The target was the bacterial protein B174.

Target sequence: MPVGGKWVKVASADELSNCQVMGVEAMGIPVALYSVDGEVFATADMCSHGKARLSDGYLDELEIECPLHQGTFDIRTGAPVKAPCVVPVQSFPARIENSEVLVFIDE

Starting antibody Fv, with its heavy chain (HC) and light chain (LC) each numbered sequentially: VH: EVQLQQSGAELARPGASVKLSCKASGYTFTDYDMQWVKQRPGQGLEWIGAIYPEDGRTRYIQNFKGKATLTADKSSSTAYMQLSSLASEDSAVYYCARMPDYDDDDLFEYWGQGTSVTVSS VL: DIVMTQSPASLSMAIGEKVTIRCITSTDVREFLNWYQQKPGEPPKLLISEANKLQPGVPSRFSSSGYGTDFVFTIENMLSEDVADYYCLQSKNMLSTFGGGTKLEIK

This is the structural model for those sequences.
Amino acid sequence: MPVGGKWVKVASADELSNCQVMGVEAMGIPVALYSVDGEVFATADMCSHGKARLSDGYLDELEIECPLHQGTFDIRTGAPVKAPCVVPVQSFPARIENSEVLVFIDE
Amino acid sequence: EVQLQQSGAELARPGASVKLSCKASGYTFTDYDMQWVKQRPGQGLEWIGAIYPEDGRTRYIQNFKGKATLTADKSSSTAYMQLSSLASEDSAVYYCARMPDYDDDDLFEYWGQGTSVTVSS
Amino acid sequence: DIVMTQSPASLSMAIGEKVTIRCITSTDVREFLNWYQQKPGEPPKLLISEANKLQPGVPSRFSSSGYGTDFVFTIENMLSEDVADYYCLQSKNMLSTFGGGTKLEIK
């Protein structure tokens, strides 16, 4: 359980459900949000391999493909799945509360 | 030189399936996505989907899920599209096209010549 | 699916006139919008990628601008060889939708 951080409201649940993938900012940090089967996930929005935004990429089940190259990351953990990605991106705890998407930012 | 050679015209009955091919040469087949596009006579272009031949990953626009199936054979550098449950609205010219490398200065797309599919009773 | 509204559907222009074609998207596609030219009996040809990046070998009289949902394609000083159908294509999140097309003819 994270300590020393806080939950930040970043989007409406309806908006994320409609688009499935969106970029937001949480306390100045670019964050990619994902909606899969009613669950929400969050990672850093910047691809670790380059300067592309993961929120501009293709979401297939639980993998987000970087639009700059064909590498993919697990949206639950930020771990690289498919080459050429080898460096993980940060993941963040995320949840829906009162029709809002919240992301936990560790301070 | 990059070339995409598509298979010849198809005549099919309603309810049947056809499998179109797109043979690539002049580049490393597994390095680039291959996209597919439909054009009905006198109508506009419709994007169908794409395949990454290295590992066979596909993505489709919603309207073509269940209609089109994209595959690739790395050993022959050939991409395929199967169209199932053919109906009159599937009569069209179908193109394959190689997408450019997104992070590279190579901005060229290359297109096949198109394959005509005619669905008739 | 992102809905594309391309206008006008057809356009008759005299040699030397300025051609303007517009493309409106139903959601924000950022810079992920391309322009294609198609002549009769030929496959489409990519002219402009990422809203404003002119493909090598394409004459400078072709240009485009826009971001997000509203895009404009321009041909300065129309020539007879510019008679063709023109299409916008969005590719946000690596999924694509074409506009309805514009038939360009000589007046």

All structures and binding effects described here were predicted by computation, and none was measured experimentally.

The first variant combined HC T58W, HC Y102W and LC M94H, and it ranked far worse than the starting design. HC T58 had only grazed target Y58, but HC Y102 had rested against target P67 and L68, and LC M94 against target G57, Y58, E65 and P67. The variant could not be placed reliably on the target. The bulky new rings may have been hard to accommodate, although no single mutation could be blamed.

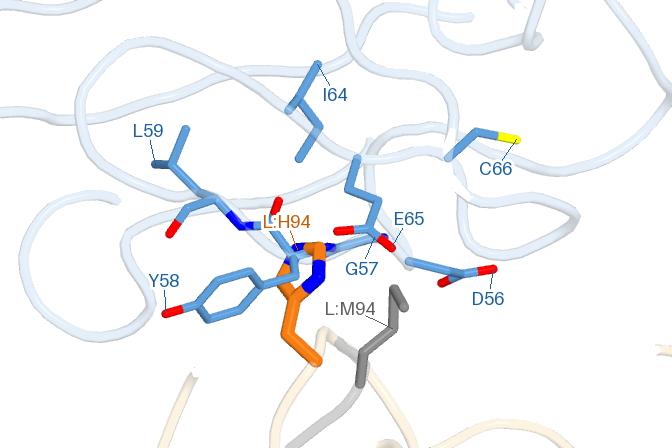
LC M94H laid onto the earlier pose near target G57, Y58 and E65, with the old side chain in gray, the new one in orange and target residues in blue. In every panel, a dashed line is a polar contact in that particular model; the description keeps to bonds found in a majority of the models.

LC L95N, in CDR-L3, was predicted to be very harmful. The leucine had lain against the ring of target Y58, and with asparagine the model found no dependable binding arrangement. A polar amide was probably a poor substitute for a hydrophobic side chain beside this aromatic surface.

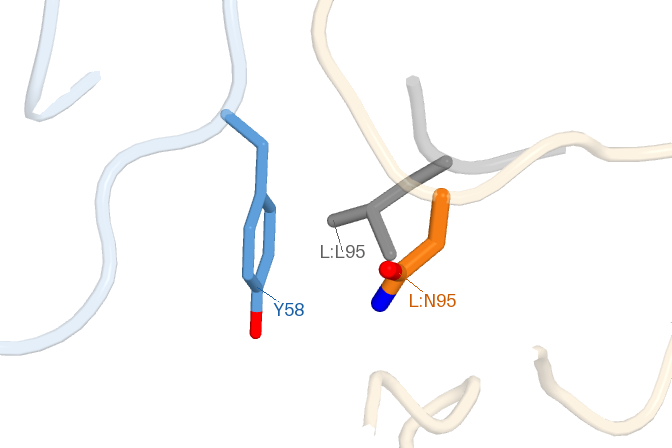
LC L95N laid onto the earlier pose, beside target Y58.

With LC K92P, predicted binding was sharply reduced. The lysine had formed a salt bridge with target D56 and a hydrogen bond to the backbone of target S55, whereas the variant's placement was uncertain. Proline has neither a charge nor a hydrogen-bond donor, and it may also have distorted CDR-L3.

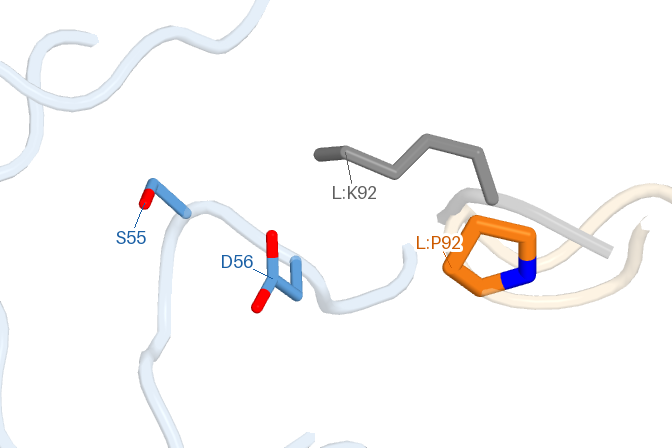
LC K92P laid onto the earlier pose, with target S55 and D56.

The charge reversal LC R30D ranked worse than the starting design. This CDR-L1 arginine had paired with target D56 while lying against the similarly charged target R53. Aspartate might have suited R53, but it could not replace the salt bridge to D56, and no reliable pose emerged. The pairing with D56 may have outweighed the nearby repulsion.

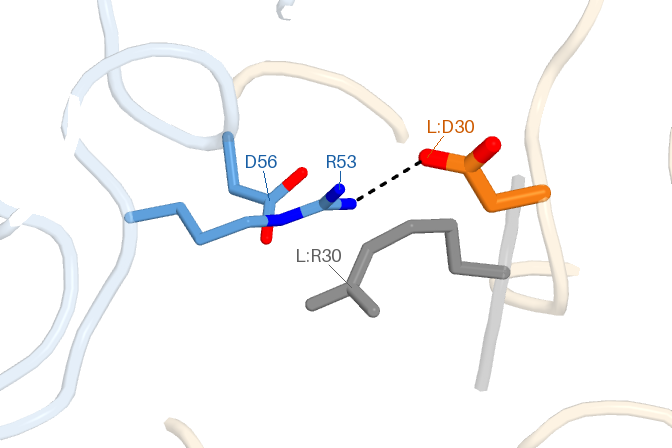
LC R30D, with target R53 and D56.

HC Y52R, in CDR-H2, was predicted to be helpful and gave a new running best. The tyrosine had simply leaned on target Q70. Arginine kept that contact, hydrogen-bonded to both the side chain and the backbone of Q70, and formed a salt bridge with target E65. A long, positive hydrogen-bond donor appeared to make better use of this polar patch.

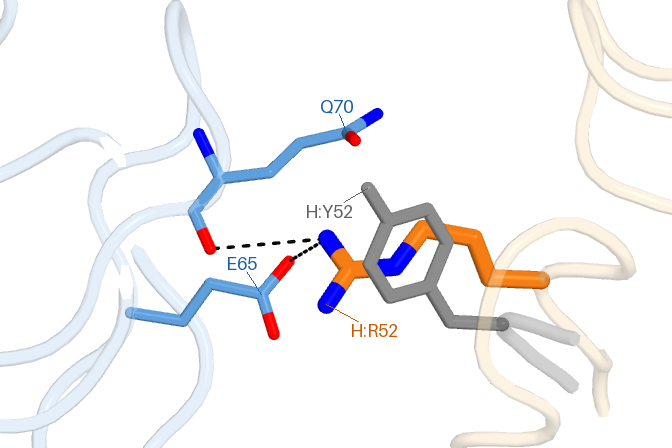
HC Y52R, with target E65 and Q70.

LC K92Q ranked far below the running best. The lysine's links to target D56 and the S55 backbone gave way to a complex that could not be modelled with confidence. Glutamine can donate hydrogen bonds and is gentler on a loop than proline, so the two results together suggested that lysine's charge or reach mattered at this stage.

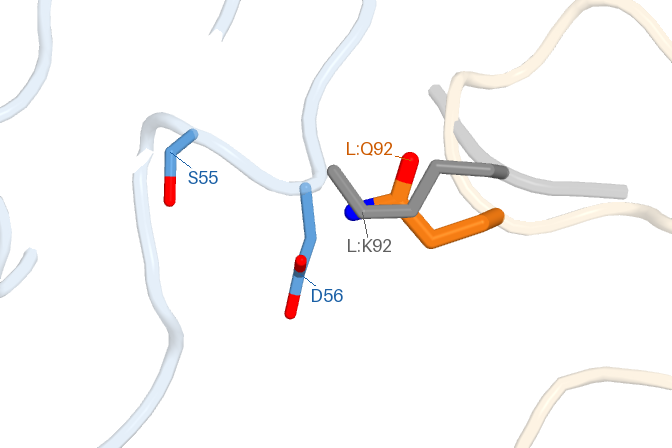
LC K92Q laid onto the earlier pose, with target S55 and D56.

Predicted binding improved with HC D55Y, HC D101G and LC M94G together, and all three were carried forward. HC D55 had made no lasting contact, whereas the tyrosine settled against target A83 and P84, a nonpolar surface suited to a ring. HC position 101 had no stable contact before or after. LC G94 gave up the methionine's contacts with target G57, E65 and P67 and only brushed target Y58.

Contacts also shifted elsewhere. HC R57 gained a hydrogen bond to the backbone of target A83, and HC Y102 gained one to that of target R53, while HC D103 left target L68. LC K92 exchanged its links to target S55 and D56 for a hydrogen bond to the target V21 backbone. The improvement could not be assigned to any one mutation.

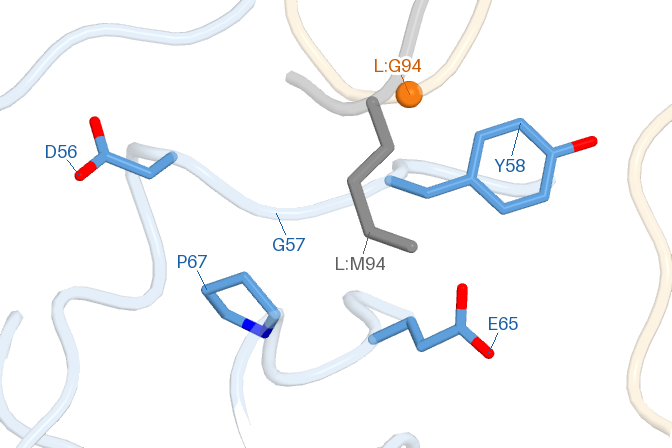
LC M94G, with target D56, G57, Y58, E65 and P67.

The pair HC P53A and LC F32K ranked better and became the running best. HC position 53 had no persistent target contact as either proline or alanine, and LC position 32 only skimmed target D56 as either phenylalanine or lysine. The contacts therefore did not explain the gain. A more flexible CDR-H2 or extra positive charge near target D56 might have contributed, but neither mutation was tested alone.

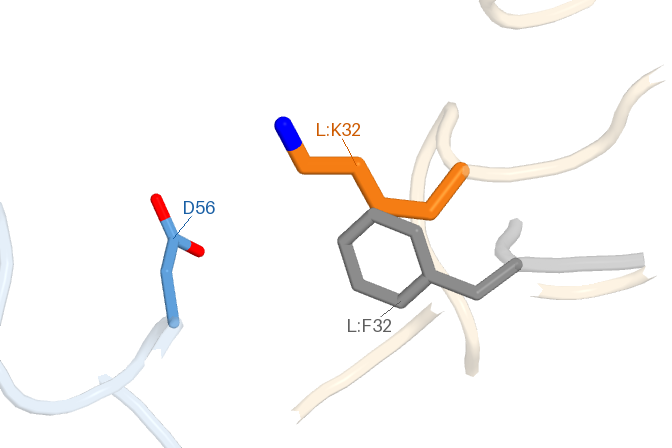
LC F32K, beside target D56.

HC Y55F left predicted binding essentially unchanged, and the running best kept its tyrosine. Phenylalanine covered target A83 and P84 just as tyrosine had, which suggested that the ring supplied the contact and the hydroxyl was dispensable.

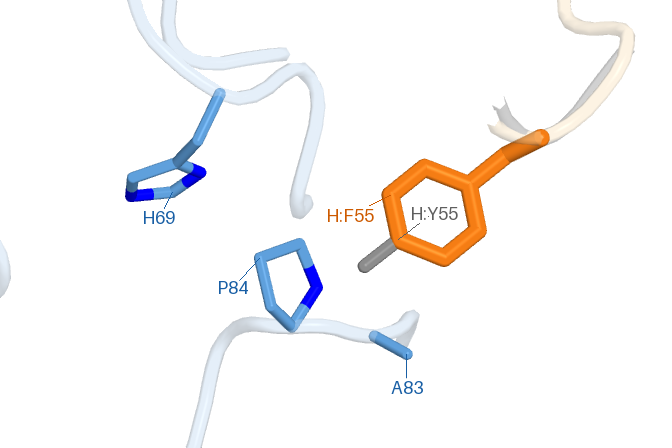
HC Y55F, with target H69, A83 and P84.

The predicted effect of HC Y102D was strongly negative. In the running best, this CDR-H3 tyrosine nestled against target A52, D56, P67 and L68 and hydrogen-bonded to target D56 and the R53 backbone. Aspartate retained only the L68 contact. It was probably too short and polar to fill the site, and its charge was a poor match for target D56.

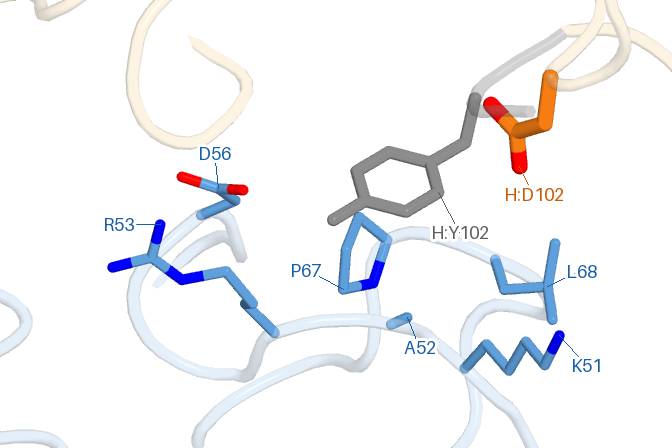
HC Y102D, with target A52, R53, D56, P67 and L68.

LC N93F made the design less likely to bind, by the model. The asparagine had touched target V21 and hydrogen-bonded to the backbone of target S55 and G57. Phenylalanine lay against target C19 and V21 but lost those bonds. LC K92 switched from the target V21 backbone back to target S55 and D56, and HC R57 no longer rested on target Q70. The added hydrophobic contact apparently did not make up for the lost backbone bonds.

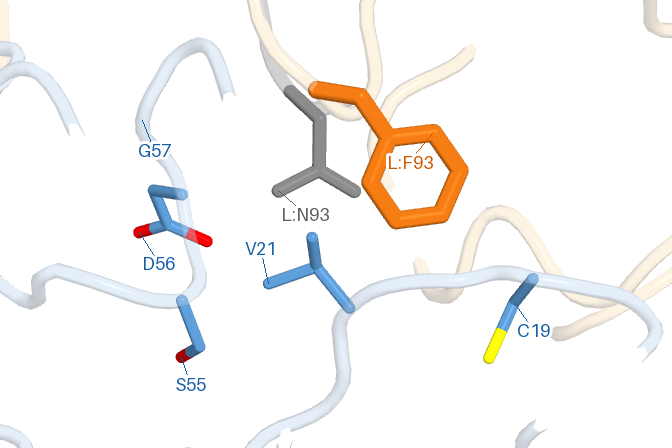
LC N93F, with target C19, V21, S55 and G57.

LC R30Y was predicted to be harmful. It removed both the arginine's unfavorable closeness to target R53 and its salt bridge with target D56, leaving a tyrosine in slight contact with target M22. LC K32 now sat near the like charge of target R53, and LC N93 lost contact with target V21. As with aspartate at this position, giving up the salt bridge seemed to cost more than was gained.

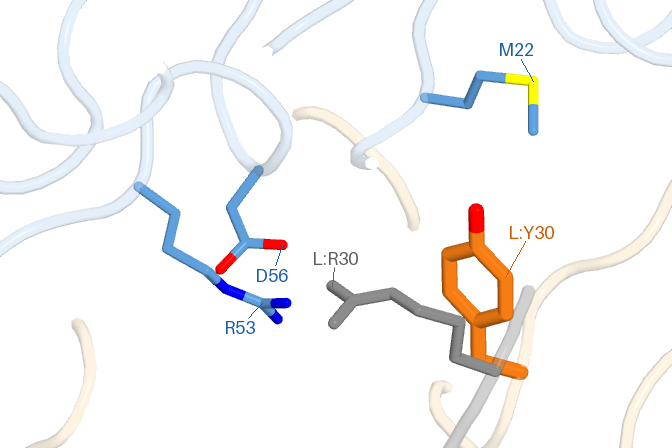
LC R30Y, with target M22, R53 and D56.

A variant carrying HC R59M, HC Y102F and HC D103V ranked far worse. HC M59 lay against target Y58 as the arginine had. HC F102 kept target P67 and L68 but lost the tyrosine's hydrogen bonds and its contacts with target A52 and D56, and HC V103 only grazed target L68, which the aspartate had by then rejoined.

Elsewhere, HC R52 lost a hydrogen bond it had acquired to the target L68 backbone, and HC R57 moved from target Q70 to a salt bridge with target E65. LC K32 paired with target D56, and LC N93 came to rest on target G57. These gains apparently did not offset the losses, though each mutation's share was unclear.

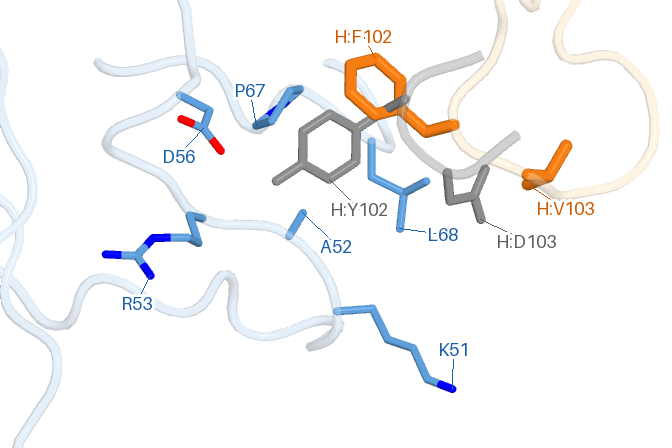
HC Y102F and HC D103V, with target A52, R53, D56, P67 and L68.

HC Y102F alone also reduced predicted binding, though less severely than the triple mutation. The ring still met target A52, P67 and L68, but all contact with target D56 and the hydrogen bond to the target R53 backbone were gone. The hydroxyl therefore appeared to matter here, in contrast to HC position 55.

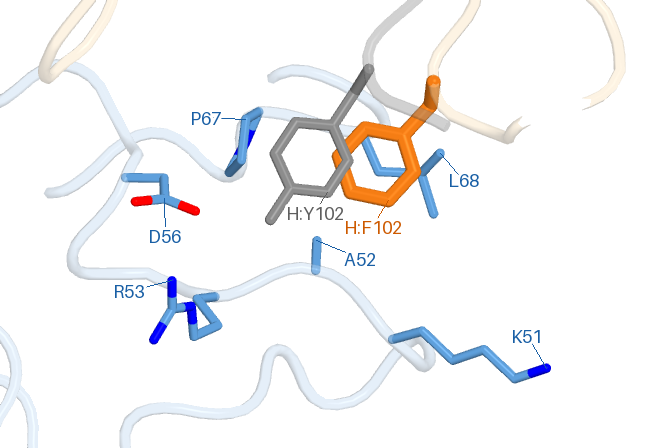
HC Y102F, with target A52, R53, D56, P67 and L68.

LC L95Y ranked below the running best. Both residues lay against target Y58, so the direct contact did not explain the decline. HC R52 lost its bond to the target L68 backbone, LC K92 traded the target V21 backbone for target S55 and D56, and LC R30 pressed against target R53, while LC D28 moved away from the like charge of target E15. The larger ring may have nudged the interface into a less favorable fit.

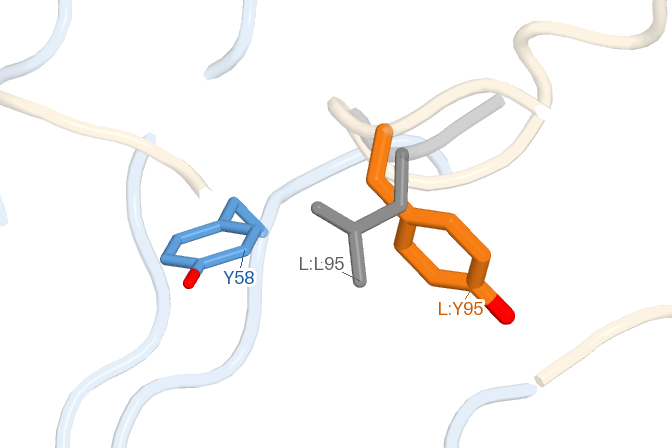
LC L95Y, beside target Y58.

HC D33G with HC T58K was predicted to be very harmful. Glycine removed a hydrogen bond from CDR-H1 to target Q70, and the lysine lost the threonine's slight contact with target Y58. LC N93 also lost its hold on target V21 and its bonds to the backbone of target S55 and G57. The disturbance thus reached both chains, but the two mutations could not be separated.

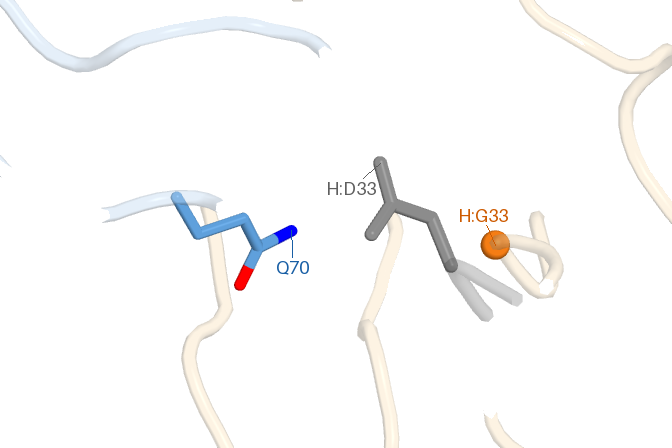
HC D33G, beside target Q70.

Predicted binding was greatly reduced by HC Y102S. Of the tyrosine's contacts, serine kept only a faint one with target L68, and LC N93 slipped off target V21. A hydroxyl was apparently of little use without the ring to fill the site and carry it toward target R53 and D56.

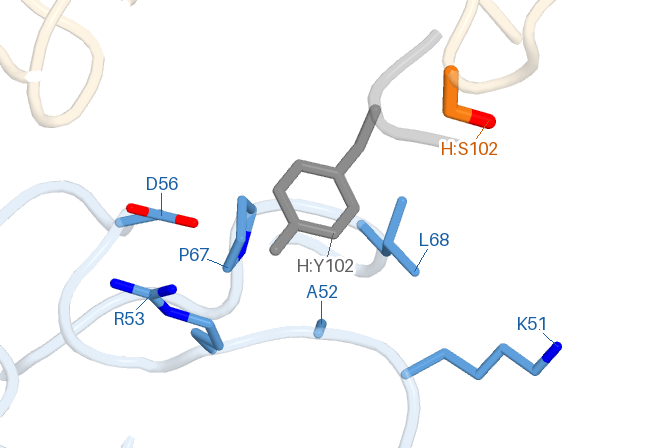
HC Y102S, with target A52, R53, D56, P67 and L68.

For HC Y102I, the predicted effect was negative. Isoleucine stayed against target L68 but lost the tyrosine's hydrogen bonds and its reach to target A52, D56 and P67. Relief of the like-charge pairing between LC D28 and target E15 did not compensate. Isoleucine and phenylalanine both cost less than serine or aspartate, suggesting that hydrophobic bulk preserved part of the tyrosine's contribution.

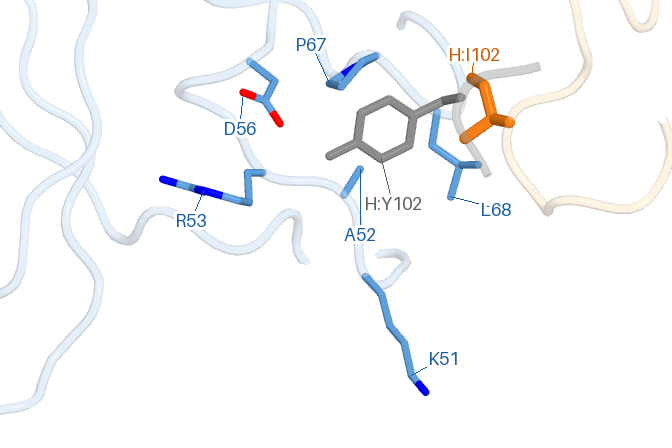
HC Y102I, with target A52, R53, D56, P67 and L68.

The best design overall carried HC Y52R, P53A, D55Y and D101G with LC F32K and M94G. It ranked far better than the starting design, and its interface was predicted with confidence.

Final sequence: VH: EVQLQQSGAELARPGASVKLSCKASGYTFTDYDMQWVKQRPGQGLEWIGAIRAEYGRTRYIQNFKGKATLTADKSSSTAYMQLSSLASEDSAVYYCARMPGYDDDDLFEYWGQGTSVTVSS VL: DIVMTQSPASLSMAIGEKVTIRCITSTDVREKLNWYQQKPGEPPKLLISEANKLQPGVPSRFSSSGYGTDFVFTIENMLSEDVADYYCLQSKNGLSTFGGGTKLEIK

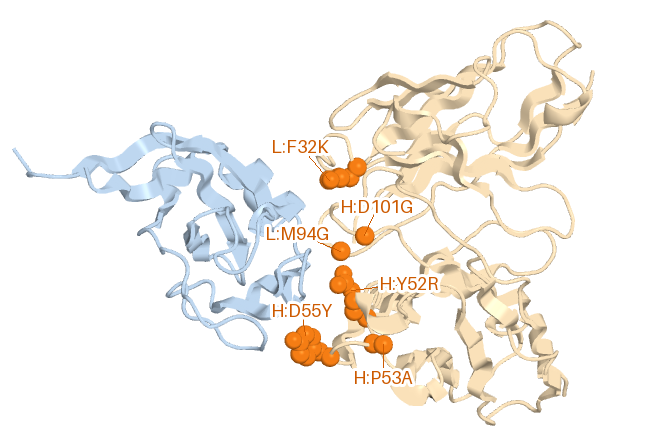
The whole final complex, with the target in pale blue, the binder in pale orange and side chains that differ from the start as orange spheres.

On the heavy chain, the predictions favored tyrosine at HC 102, with its ring against target A52, P67 and L68 and hydrogen bonds to target D56 and the R53 backbone. They favored arginine over tyrosine at HC 52, which in the final model rested on target Q70 and bonded to the target L68 backbone, without its earlier salt bridge. HC D33 and HC R57 also hydrogen-bonded to target Q70, although neither was tested alone. At HC 55, either tyrosine or phenylalanine served to cover target A83 and P84.

On the light chain, the predictions favored arginine at LC 30 to pair with target D56, lysine at LC 92, asparagine at LC 93 to bond to the backbone of target S55 and G57, and leucine at LC 95 against target Y58. They argued against small polar residues at HC 102, loss of that tyrosine's hydroxyl, removal of the positive charge at LC 30 or LC 92, a hydrophobic ring at LC 93, and either a polar amide or a larger ring at LC 95.